The starting design is a nanobody, modelled against the chemotaxis phosphatase CheX-like domain-containing protein from Pirellulaceae. Every structure and every verdict on binding here is computed; none comes from an experiment.

Target sequence: MSRPAIEVIDEEFSNAISELFDFYCDSEIQPKIMTRRESAELLHCEADACCTNKEMVTSSIGICGSGLRCSIGLLTHAQTISKLCQGSAQCPTDWAGELANQLAGRFKNRIAAYDVSCQMGLPVSVRGLQLGFTTGCDQQTIQAVRLDFGVVIVLLHVNVDPALSWEHHPDLVSADEGSLHFF

Starting nanobody: QVQLQESGGGLVQAGGSLRLSCAASGRTLSLFAMGWFRQAPGKEREFVAAINWSGGSTYDADSVKGRFAISRDNAKNTVYLQMNSLKPEDTAVYYCAAGVSTLIPGSPEYYDYWGQGTQVTVSS

Structure prediction before any mutation:
């Protein structure tokens, strides 16, 4: 049965976020996927405050193919991502890039069940003060993930024909739905 | 918290015009997409129009295309709906809504904050 592509995208992006944070968080870190309303309240509190001098890091990665173009972005404080990513002296931009790449890979993997073939780009990461995502944009969704030590904001911007529909084909995806494709 | 208050509703003859306003308090509108929805008695809430954060893109329901125009003035923290060539079927309570995530601008589930509504009645 065919479904609007944008509805599939919304669902599978949320699923990819949950899958990613379940994978990256050990038993001591309990991620909370915030509701859309909770995320909106957080974003407006942060945007209006705009008073922190804490270093931010963002990373974004593009996906395109099969009538889909989208970009996935992550935004968080440098200290939050350093605590999330253990056992390494890597800088926050490297970790942000790796998380963005893995989120994109999980999302791509999930929509492959709808006979969607697409290519991932490479993540582009930036550090700075007072970085933020513009909200209220066309074909955009934002999801926040709360951790004990901070928040990770995840953004999807989509360019897809509103009339595009996809059909679920579970036989096109391997039984190991946790598989990732890295560049 | 964002609080939205609609105004400008009322009774108007068919063929007439009204301009609805939605004033925001608590937070600025500059990071929100804004929408207008309407609900006639006994019917489900229906999308009317939407506008992105900057005003660069607008979306209209087919039933109002060419007759209604959404606009915004971020400096005044206000969004407007200009309604021209009004018809009796436009009679409804009109709601202003604001959201940060608008994958589908016509879907009410993507709007996080809602006003209390203003009544528009179009007589024959």
């Amino acid at each position: 049965m065919s479904r609007p592509a944008i509805e599939v995208i919304d669902e599978e992006f949320s699923n990819a976020i949950s899958e990613l944070f379940d994978f990256y968080c050990d038993s001591e870190i309990q991620p909370k996927i915030m509701t859309r309303r909770e995320s909106a309240e957080l974003l407006h509190c942060e945007a209006d405050a705009c008073c922190t001098n804490k270093e931010m890091v963002t990373s974004s990665i593009g996906i395109c193919g099969s009538g889909l173009r989208c970009s996935i972005g992550l935004l968080t404080h440098a200290q939050t991502i350093s605590k999330l990513c253990q056992g390494s002296a890597q800088c926050p931009t490297d970790w942000a890039g790796e998380l963005a790449n893995q989120l994109a890979g999980r999302f791509k993997n999930r929509i492959a069940a709808y006979d969607v073939s697409c290519q991932m780009g490479l993540p582009v990461s930036v550090r700075g003060l007072q970085l933020g995502f513009t909200t209220g944009c066309d074909q955009q969704t934002i999801q926040a993930v709360r951790l004990d030590f901070g928040v990770v904001i995840v953004l999807l911007h989509v360019n897809v024909d509103p009339a595009l529909s996809w059909e679920h084909h579970p036989d096109l995806v391997s039984a190991d739905e946790g598989s990732l494709h890295f560049f | 918290q964002v609080q939205l208050q609609e105004s400008g509703g009322g009774l108007v003859q068919a063929g007439g015009s009204l301009r609805l306003s939605c004033a925001a308090s608590g937070r600025t509108l500059s990071l929100f997409a804004m929408g207008w929805f309407r609900q006639a008695p006994g019917k489900e809430r229906e999308f009317v129009a939407a506008i992105n954060w900057s005003g660069g893109s607008t979306y209209d329901a087919d039933s109002v295309k060419g007759r209604f125009a959404i606009s915004r003035d971020n400096a005044k923290n206000t969004v407007y709906l200009q309604m021209n060539s009004l018809k009796p079927e436009d009679t409804a309570v009109y709601y202003c809504a604001a959201g940060v995530s608008t994958l589908i601008p016509g879907s009410p589930e993507y709007y996080d904050y809602w006003g209390q509504g203003t009544q528009v009645t179009v007589s024959s």

Numbering runs sequentially along each chain as shown, not by an antibody scheme. The nanobody's third loop (CDR3) does most of the work. Its Leu103 and Ile104 rest on target Ile6, Leu103 also reaches Asp10 and the Gln139–Thr141 strand, and Val100 lies against Ala40 and Thr135. CDR2 addresses the target loop Gly136–Asp138, with Ser57 and Tyr59 hydrogen bonding to Asp138. CDR1 covers His44 and Gly136, while its Arg27 forms a salt bridge with Asp48. Each trial below starts from the current lead, the best design so far.

The first trial makes two replacements, Ala33Lys + Ser101Met. In the starting design, Ala33 (CDR1) sits against target Gly136. Ser101 (CDR3) touches Thr141 and hydrogen bonds to the backbone of Ile142. The pair is computed to be highly unfavorable, and the model no longer places the binder dependably, so the new contacts cannot be read. One likely factor is size: both new side chains are much longer than the ones they replace. The starting design remains the current lead.

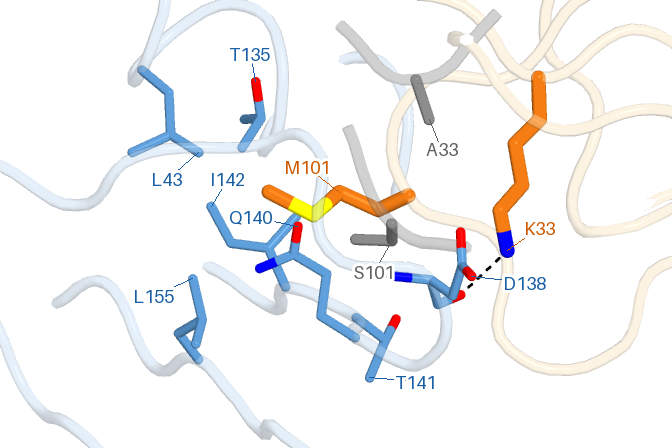
Ala33Lys and Ser101Met near target Thr135, Asp138, Thr141 and Ile142, with old side chains gray, new ones orange and target residues blue. In every panel, a dashed line is a polar contact in that particular model; the text counts only contacts that most of the models share.

Trial 2 tests Leu31Lys + Ala33Leu + Leu103His + Ile104Met. Leu31 (CDR1) touches His44, and its backbone hydrogen bonds to Thr135. Ala33 meets Gly136, Leu103 spans Ile6, Asp10 and Gln139–Thr141, and Ile104 covers Ile6. Together the replacements are predicted to diminish binding greatly, again without a trustworthy placement. His103 is more polar than leucine, which probably suits the contact with Ile6 less well, but four simultaneous changes leave the cause open. The current lead is unchanged.

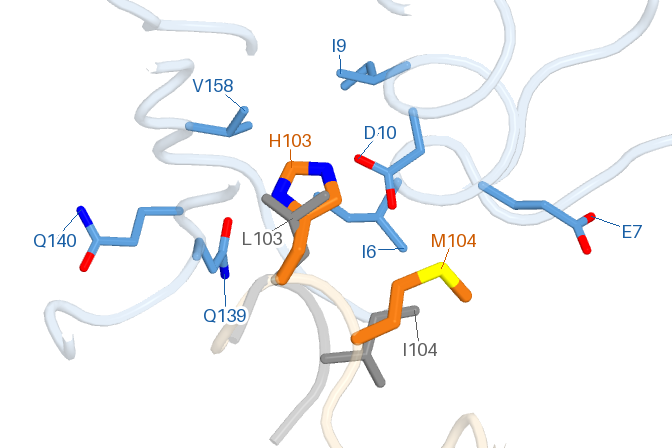
Leu103His and Ile104Met beside target Ile6, Ile9, Asp10, Gln139 and Gln140.

Trial 3 returns to two of those positions with Leu31His + Leu103Met. The old Leu31 rests on His44 and the old Leu103 on Ile6, Asp10 and Gln139–Thr141. This pair is computed to be favorable, a plain gain. His31 keeps the contact with His44 and adds a hydrogen bond to it, along with a backbone-to-backbone bond to Gly136. Met103 touches the same five residues as before. The polar histidine probably helps by bonding where leucine could not, though the trial does not separate the two changes. Both carry forward in the new current lead.

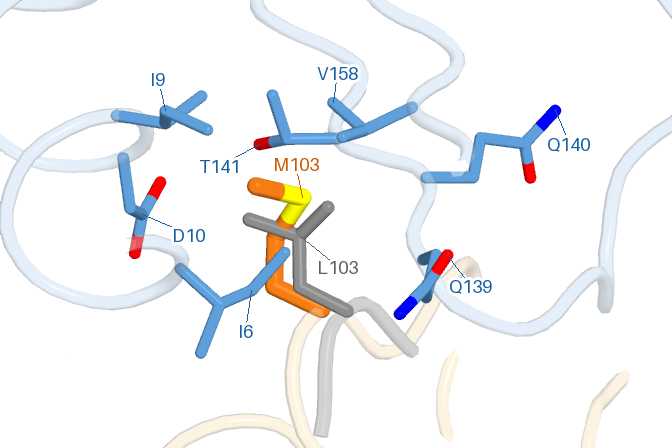
Leu103Met among target Ile6, Ile9, Asp10, Gln139, Gln140, Thr141 and Val158.

Trial 4 combines Trp53Leu + Ser101Asn + Met103Tyr + Glu109Trp. Trp53 (CDR2) covers Thr134, Gly136 and Cys137, and its backbone bonds to that of Gly136. Ser101 touches Thr141 and now hydrogen bonds to the backbone of Gln140. Met103 covers Ile6, Asp10 and the strand, while Glu109 only grazes Arg36. Predicted affinity falls sharply, and the pose is unreliable. Tyr103 is bulkier and more rigid than methionine, so it may fit this site poorly; the other three changes could equally contribute. None is kept.

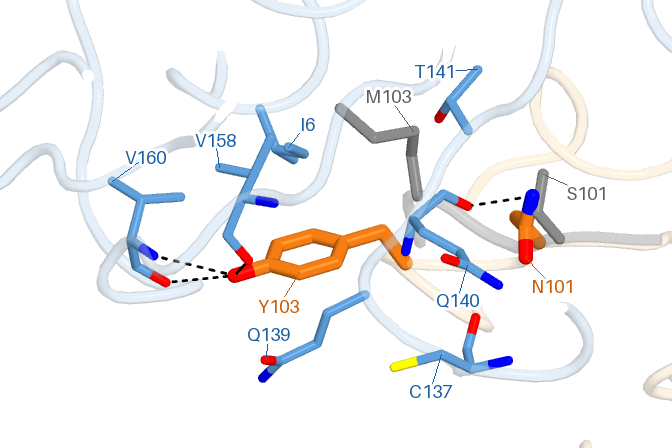
Met103Tyr and Ser101Asn near target Ile6, Cys137, Gln139, Gln140 and Thr141.

Trial 5 is His31Phe + Phe32Leu + Val100Arg + Ile104Ser. His31 bonds to His44, Thr135 and Gly136. Phe32 makes only slight contact with His44 and Gly136. Val100 lies on Ala40 and Thr135, with a backbone bond to Gly136, and Ile104 covers Ile6. The set is expected to hurt badly, and its placement cannot be trusted. Arg100 brings bulk and charge to a spot where a small, greasy valine meets an alanine, a plausible problem among several. The current lead stands.

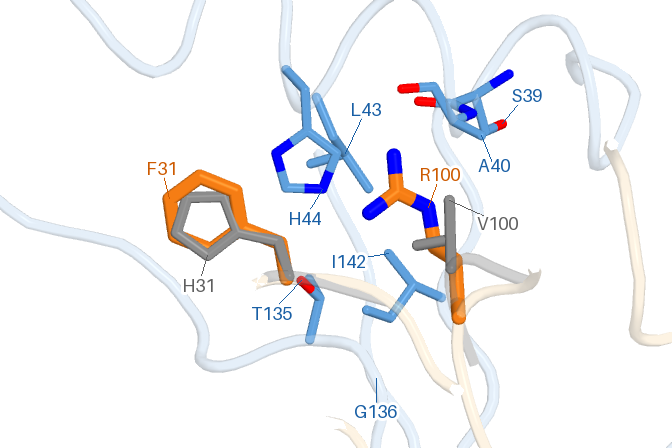
Val100Arg and His31Phe laid onto the earlier design's pose, near target Ala40, His44, Thr135 and Gly136.

Trial 6 tries Gly55Ser + Tyr113Leu. Gly55 (CDR2) has no steady contact with the target, and Tyr113 (CDR3) rests on Arg37. The pair is predicted to be harmful, though less severely than the trials that lost their pose. Ser55 gains a hydrogen bond to Asp138, and Leu113 still covers Arg37. Asn52 and Thr102 pick up bonds to the target's backbone, but His31 loses its backbone bonds to Thr135 and Gly136, and Ala33 leaves Gly136. With gains and losses on both sides, the contacts do not settle why the prediction drops. Neither replacement is kept.

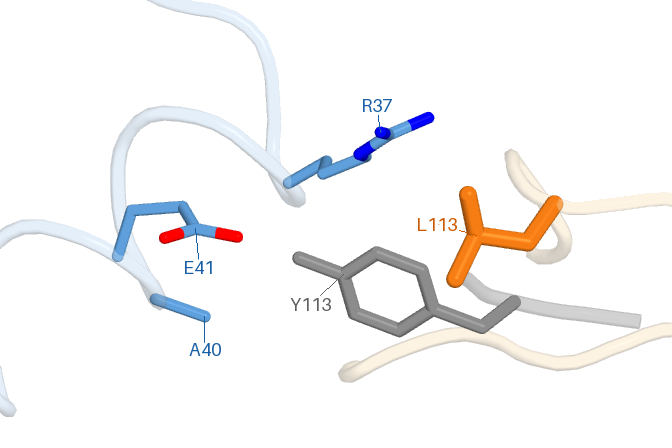
Tyr113Leu beside target Arg37, Ala40 and Glu41.

Trial 7 makes the replacements Ala33Gln + Val100Gln + Thr102His + Tyr110Trp. Ala33 touches Gly136, Val100 touches Ala40 and Thr135, and Thr102 pairs backbone-to-backbone with Gln140. Tyr110 hydrogen bonds to Asp10 and lies against Arg36. The combination is computed to be strongly unfavorable and yields no reliable pose. Gln100 is larger and more polar than valine, a likely mismatch beside Ala40, but no single change can be blamed. The current lead holds.

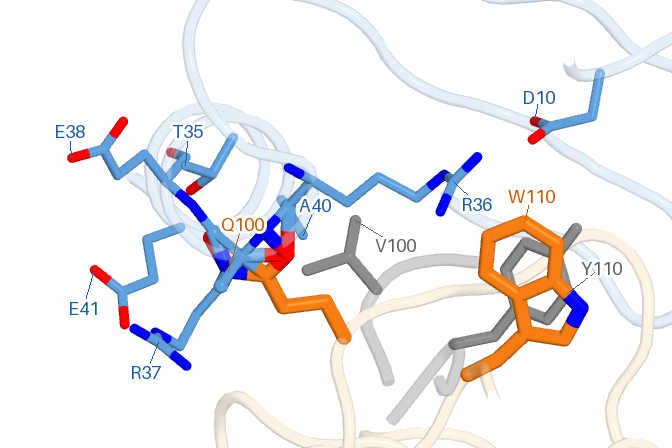
Val100Gln and Tyr110Trp near target Asp10, Arg36, Arg37 and Ala40.

Trial 8 brings Asn52Tyr + Val100Ile + Thr102Arg + Tyr113Asn. Asn52 (CDR2) lightly meets Gly136 and Asp138. Val100 and Thr102 make the contacts just described, and Tyr113 rests on Arg37. Binding is predicted to diminish greatly, once more with no dependable placement. Arg102 is far larger than threonine and charged, which may disturb the strand-like pairing with Gln140. That is only one possibility among four changes, and all four are dropped.

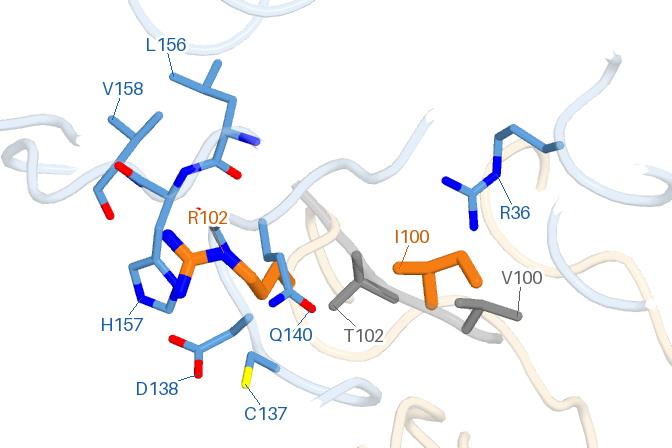
Val100Ile and Thr102Arg laid onto the earlier design's pose, near target Arg36, Asp138, Gln139 and Gln140.

Trial 9 pairs Gly55Ser + Gly106Ser. Neither glycine has a steady contact with the target. The pair is predicted to be helpful, a plain improvement. Ser55 hydrogen bonds to Asp138, while Ser106 (CDR3) still touches nothing steadily. Asn52 gains bonds to the backbone of Gly136 and Cys137, although Ala33 loses Gly136 and Trp53 loses Thr134. A hydroxyl facing an acidic residue is a reasonable source of the gain. Yet the same Ser55 appeared in a losing pair in trial 6, so it earns no sole credit. Both serines join the current lead.

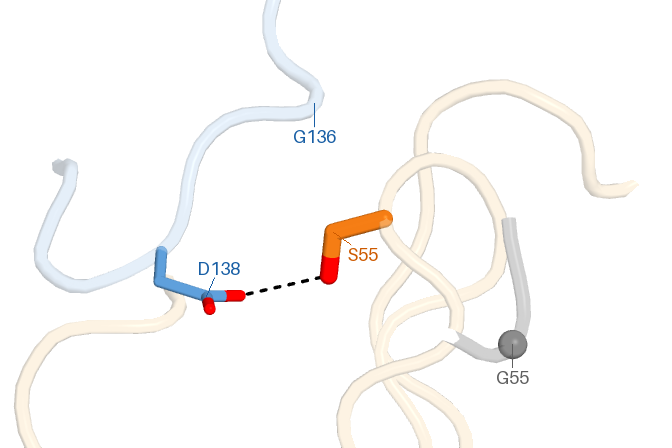
Gly55Ser near target Gly136 and Asp138, with the old binder laid onto the new pose.

Trial 10 changes neighbors in CDR3, Ser101Gln + Thr102Leu. Ser101 hydrogen bonds to Thr141 and to the backbone of Gln140. Thr102 touches Asp138 and bonds to the backbone of Cys137, Gln139 and Gln140 through its side chain, with further backbone pairing to both glutamines. Predicted affinity falls, plainly but not drastically. Gln101 finds bonds to the backbone of Arg36 and Ile142 and keeps Thr141. Leu102 keeps Asp138 and the pairing with Gln139 only. Leucine has no hydroxyl to replace the lost side-chain bonds, a probable reason. The current lead is unchanged.

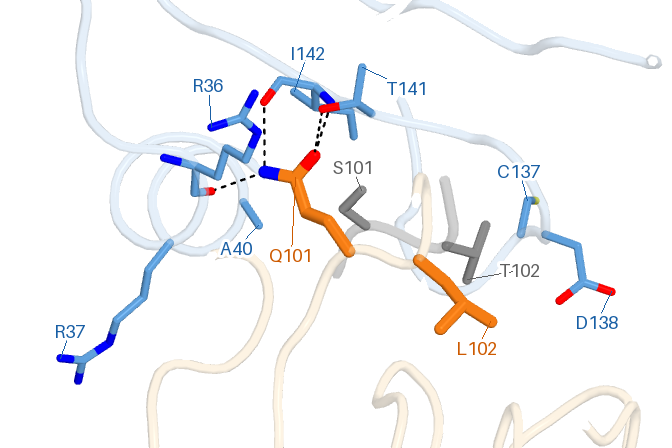
Thr102Leu and Ser101Gln near target Arg36, Cys137, Asp138, Thr141 and Ile142.

Trial 11 is Asn52Gly + Tyr110Arg. Asn52 now hydrogen bonds to Asp138 and to the backbone of Gly136 and Cys137, while Tyr110 bonds to Asp10 and covers Arg36. The two are expected to hurt badly, and the pose is lost. Gly52 has no side chain with which to make asparagine's bonds, a likely part of the damage; the share due to Arg110 is unknown. Neither is kept.

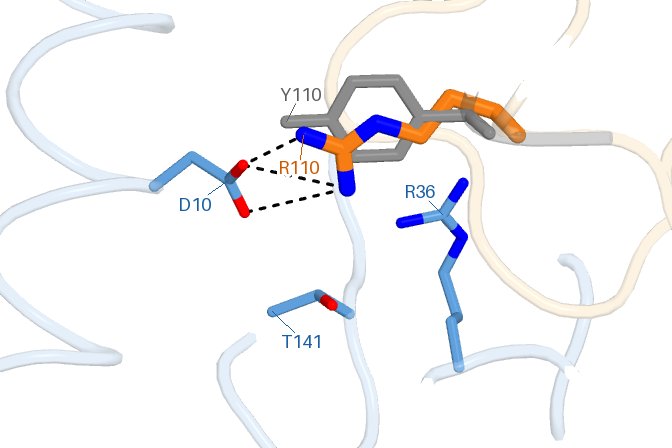
Tyr110Arg beside target Asp10, Arg36 and Thr141.

Trial 12 assembles Arg27Asn + Ser55Tyr + Ser101Gly + Met103Tyr. Arg27 lies against His44, Ser55 bonds to Asp138, and Ser101 bonds to Thr141 and the backbone of Gln140. Met103 reaches Ile6, Asp10, Gln139–Thr141 and Val158. The group is predicted to be very harmful, with no firm placement. Gly101 cannot supply serine's side-chain bonds, which probably matters, but the trial isolates nothing. The current lead stays.

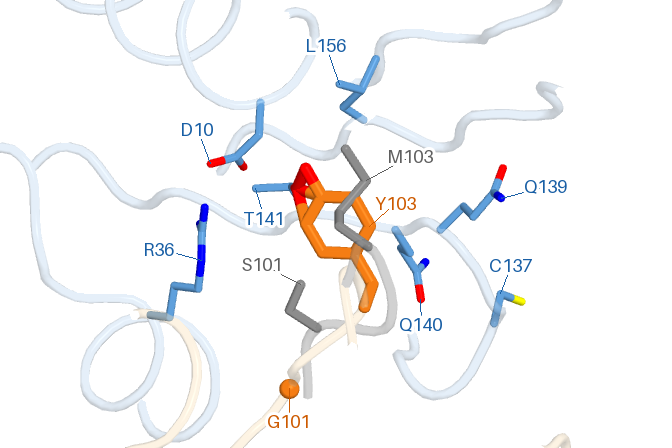
Met103Tyr and Ser101Gly near target Asp10, Arg36, Gln139, Gln140 and Thr141.

Trial 13 tests His31Leu + Ser55Asn + Val100Leu + Tyr110Gly. His31 now contacts Thr134 and Thr135, with hydrogen bonds to the latter. Ser55 bonds to Asp138, Val100 touches Ala40, and Tyr110 engages Asp10 and Arg36. Predicted affinity drops steeply, and the model finds no settled pose. Leu100 is bulkier than valine and may crowd its site, though three other changes accompany it. All are set aside.

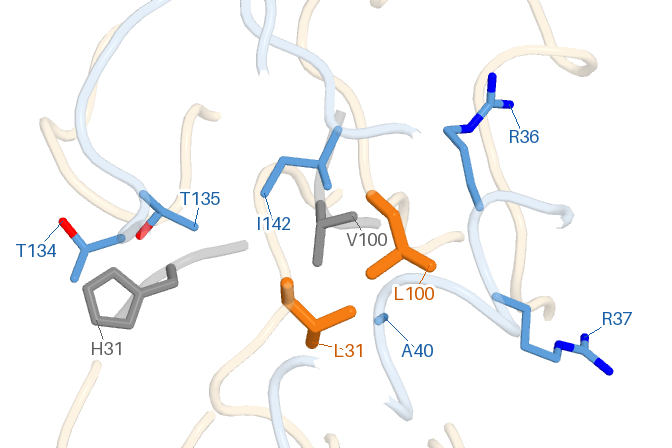
Val100Leu and His31Leu near target Arg36, Ala40, Thr134, Thr135 and Ile142.

Trial 14 keeps one of those replacements and adds another: Ser57Ala + Val100Leu. Ser57 (CDR2) hydrogen bonds to Asp138, and Val100 sits on Ala40. The pair is computed to be highly unfavorable, this time with a readable pose. Leu100 still meets Ala40, but Ala57 only skims Asp138, and His31 reshuffles its bonds to Thr135. Alanine lacks the hydroxyl that bonded to Asp138, a likely cost, although Leu100 may add to it. The current lead remains.

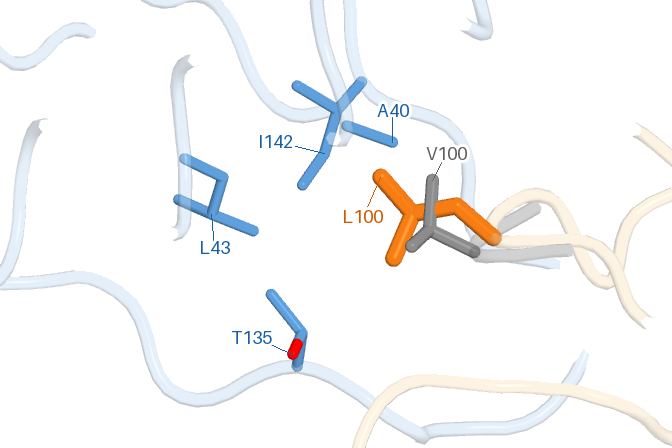
Val100Leu near target Ala40, Leu43, Thr135 and Ile142.

Trial 15 offers Arg27Gln + Asn52Tyr + Thr102Leu + Glu109Trp. Arg27 covers His44, Asn52 bonds to Asp138 and the backbone of Gly136 and Cys137, and Thr102 makes its network around Cys137–Gln140. The backbone of Glu109 bonds to Arg36. Binding is predicted to fall greatly. Trp109 keeps that bond and adds contact with Arg36, and Tyr52 keeps Asp138. However, Tyr52 loses its backbone partners, Leu102 loses its side-chain bonds, and Ser55 loses Asp138. Leucine's missing hydroxyl again offers a partial explanation. Nothing carries forward.

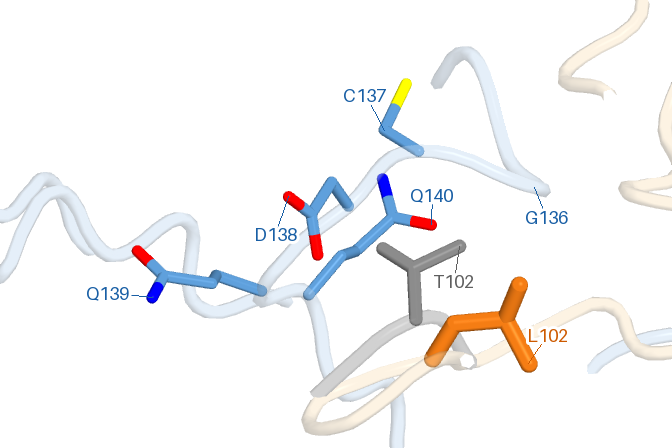
Thr102Leu near target Gly136, Cys137, Asp138, Gln139 and Gln140.

Trial 16 combines His31Leu + Phe32Trp + Tyr110Asn + Tyr113Leu. His31 contacts Thr134 and Thr135, Phe32 has no steady contact, Tyr110 engages Asp10 and Arg36, and Tyr113 hydrogen bonds to Glu41. The set is predicted to boost binding, a plain gain, and the binder shifts on the target. Trp32 now covers Thr135, Gly136 and Gln140–Ile142, and Leu113 rests on Arg37. Leu31 and Asn110 make no steady contact. Tryptophan's large aromatic surface plausibly offsets the lost contacts, but the four changes were never separated. All four enter the current lead.

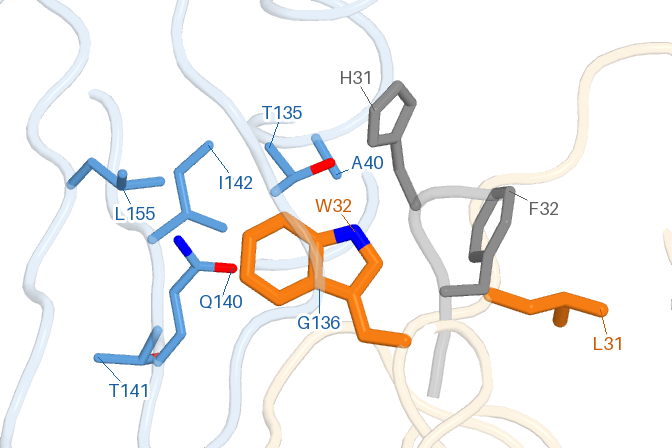
Phe32Trp and His31Leu near target Thr135, Gly136, Gln140, Thr141 and Ile142.

This design is the overall best, with a large predicted improvement over the start. Position 31 is leucine again, as it was at the outset.

Final nanobody: QVQLQESGGGLVQAGGSLRLSCAASGRTLSLWAMGWFRQAPGKEREFVAAINWSSGSTYDADSVKGRFAISRDNAKNTVYLQMNSLKPEDTAVYYCAAGVSTMIPSSPENYDLWGQGTQVTVSS

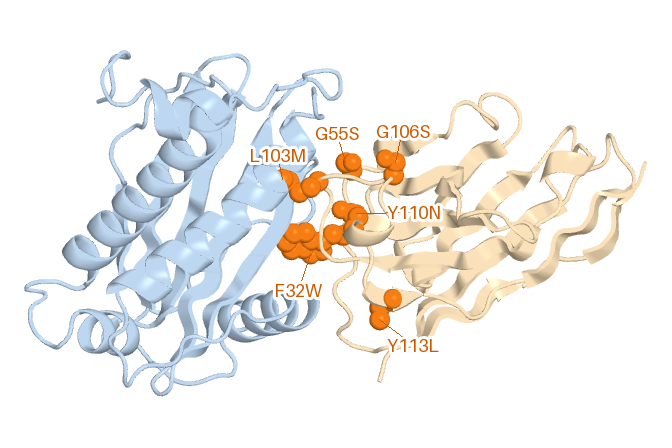
The whole final complex, target pale blue and binder pale orange, with side chains that differ from the start as orange spheres.

What does this target want from a binder? At position 103, the predictions favor a flexible, greasy side chain over Ile6, Asp10 and the Gln139–Thr141 strand: leucine serves and methionine sits in every later lead, while histidine and tyrosine appear only in losing sets. Around Asp138, they favor small polar groups: Asn52, Ser55 and Ser57 all hydrogen bond to it in the final model. Thr102 is best left alone, since every set that changes it loses, twice with visible loss of its side-chain bonds. Ser101 and Val100 likewise have no successful substitute; larger residues at 100, even isoleucine and leucine, appear only in losing sets. At 32, a broad aromatic such as tryptophan looks promising over Thr135–Ile142, and Leu113 beside Arg37 is acceptable in the final setting, though it also featured in a losing pair. Tyr110 seems dispensable in that setting, too. The predictions advise against bulk at Ala33 and against removing hydroxyls that face Asp138. Because most replacements were tried in groups, these are leanings, not rules.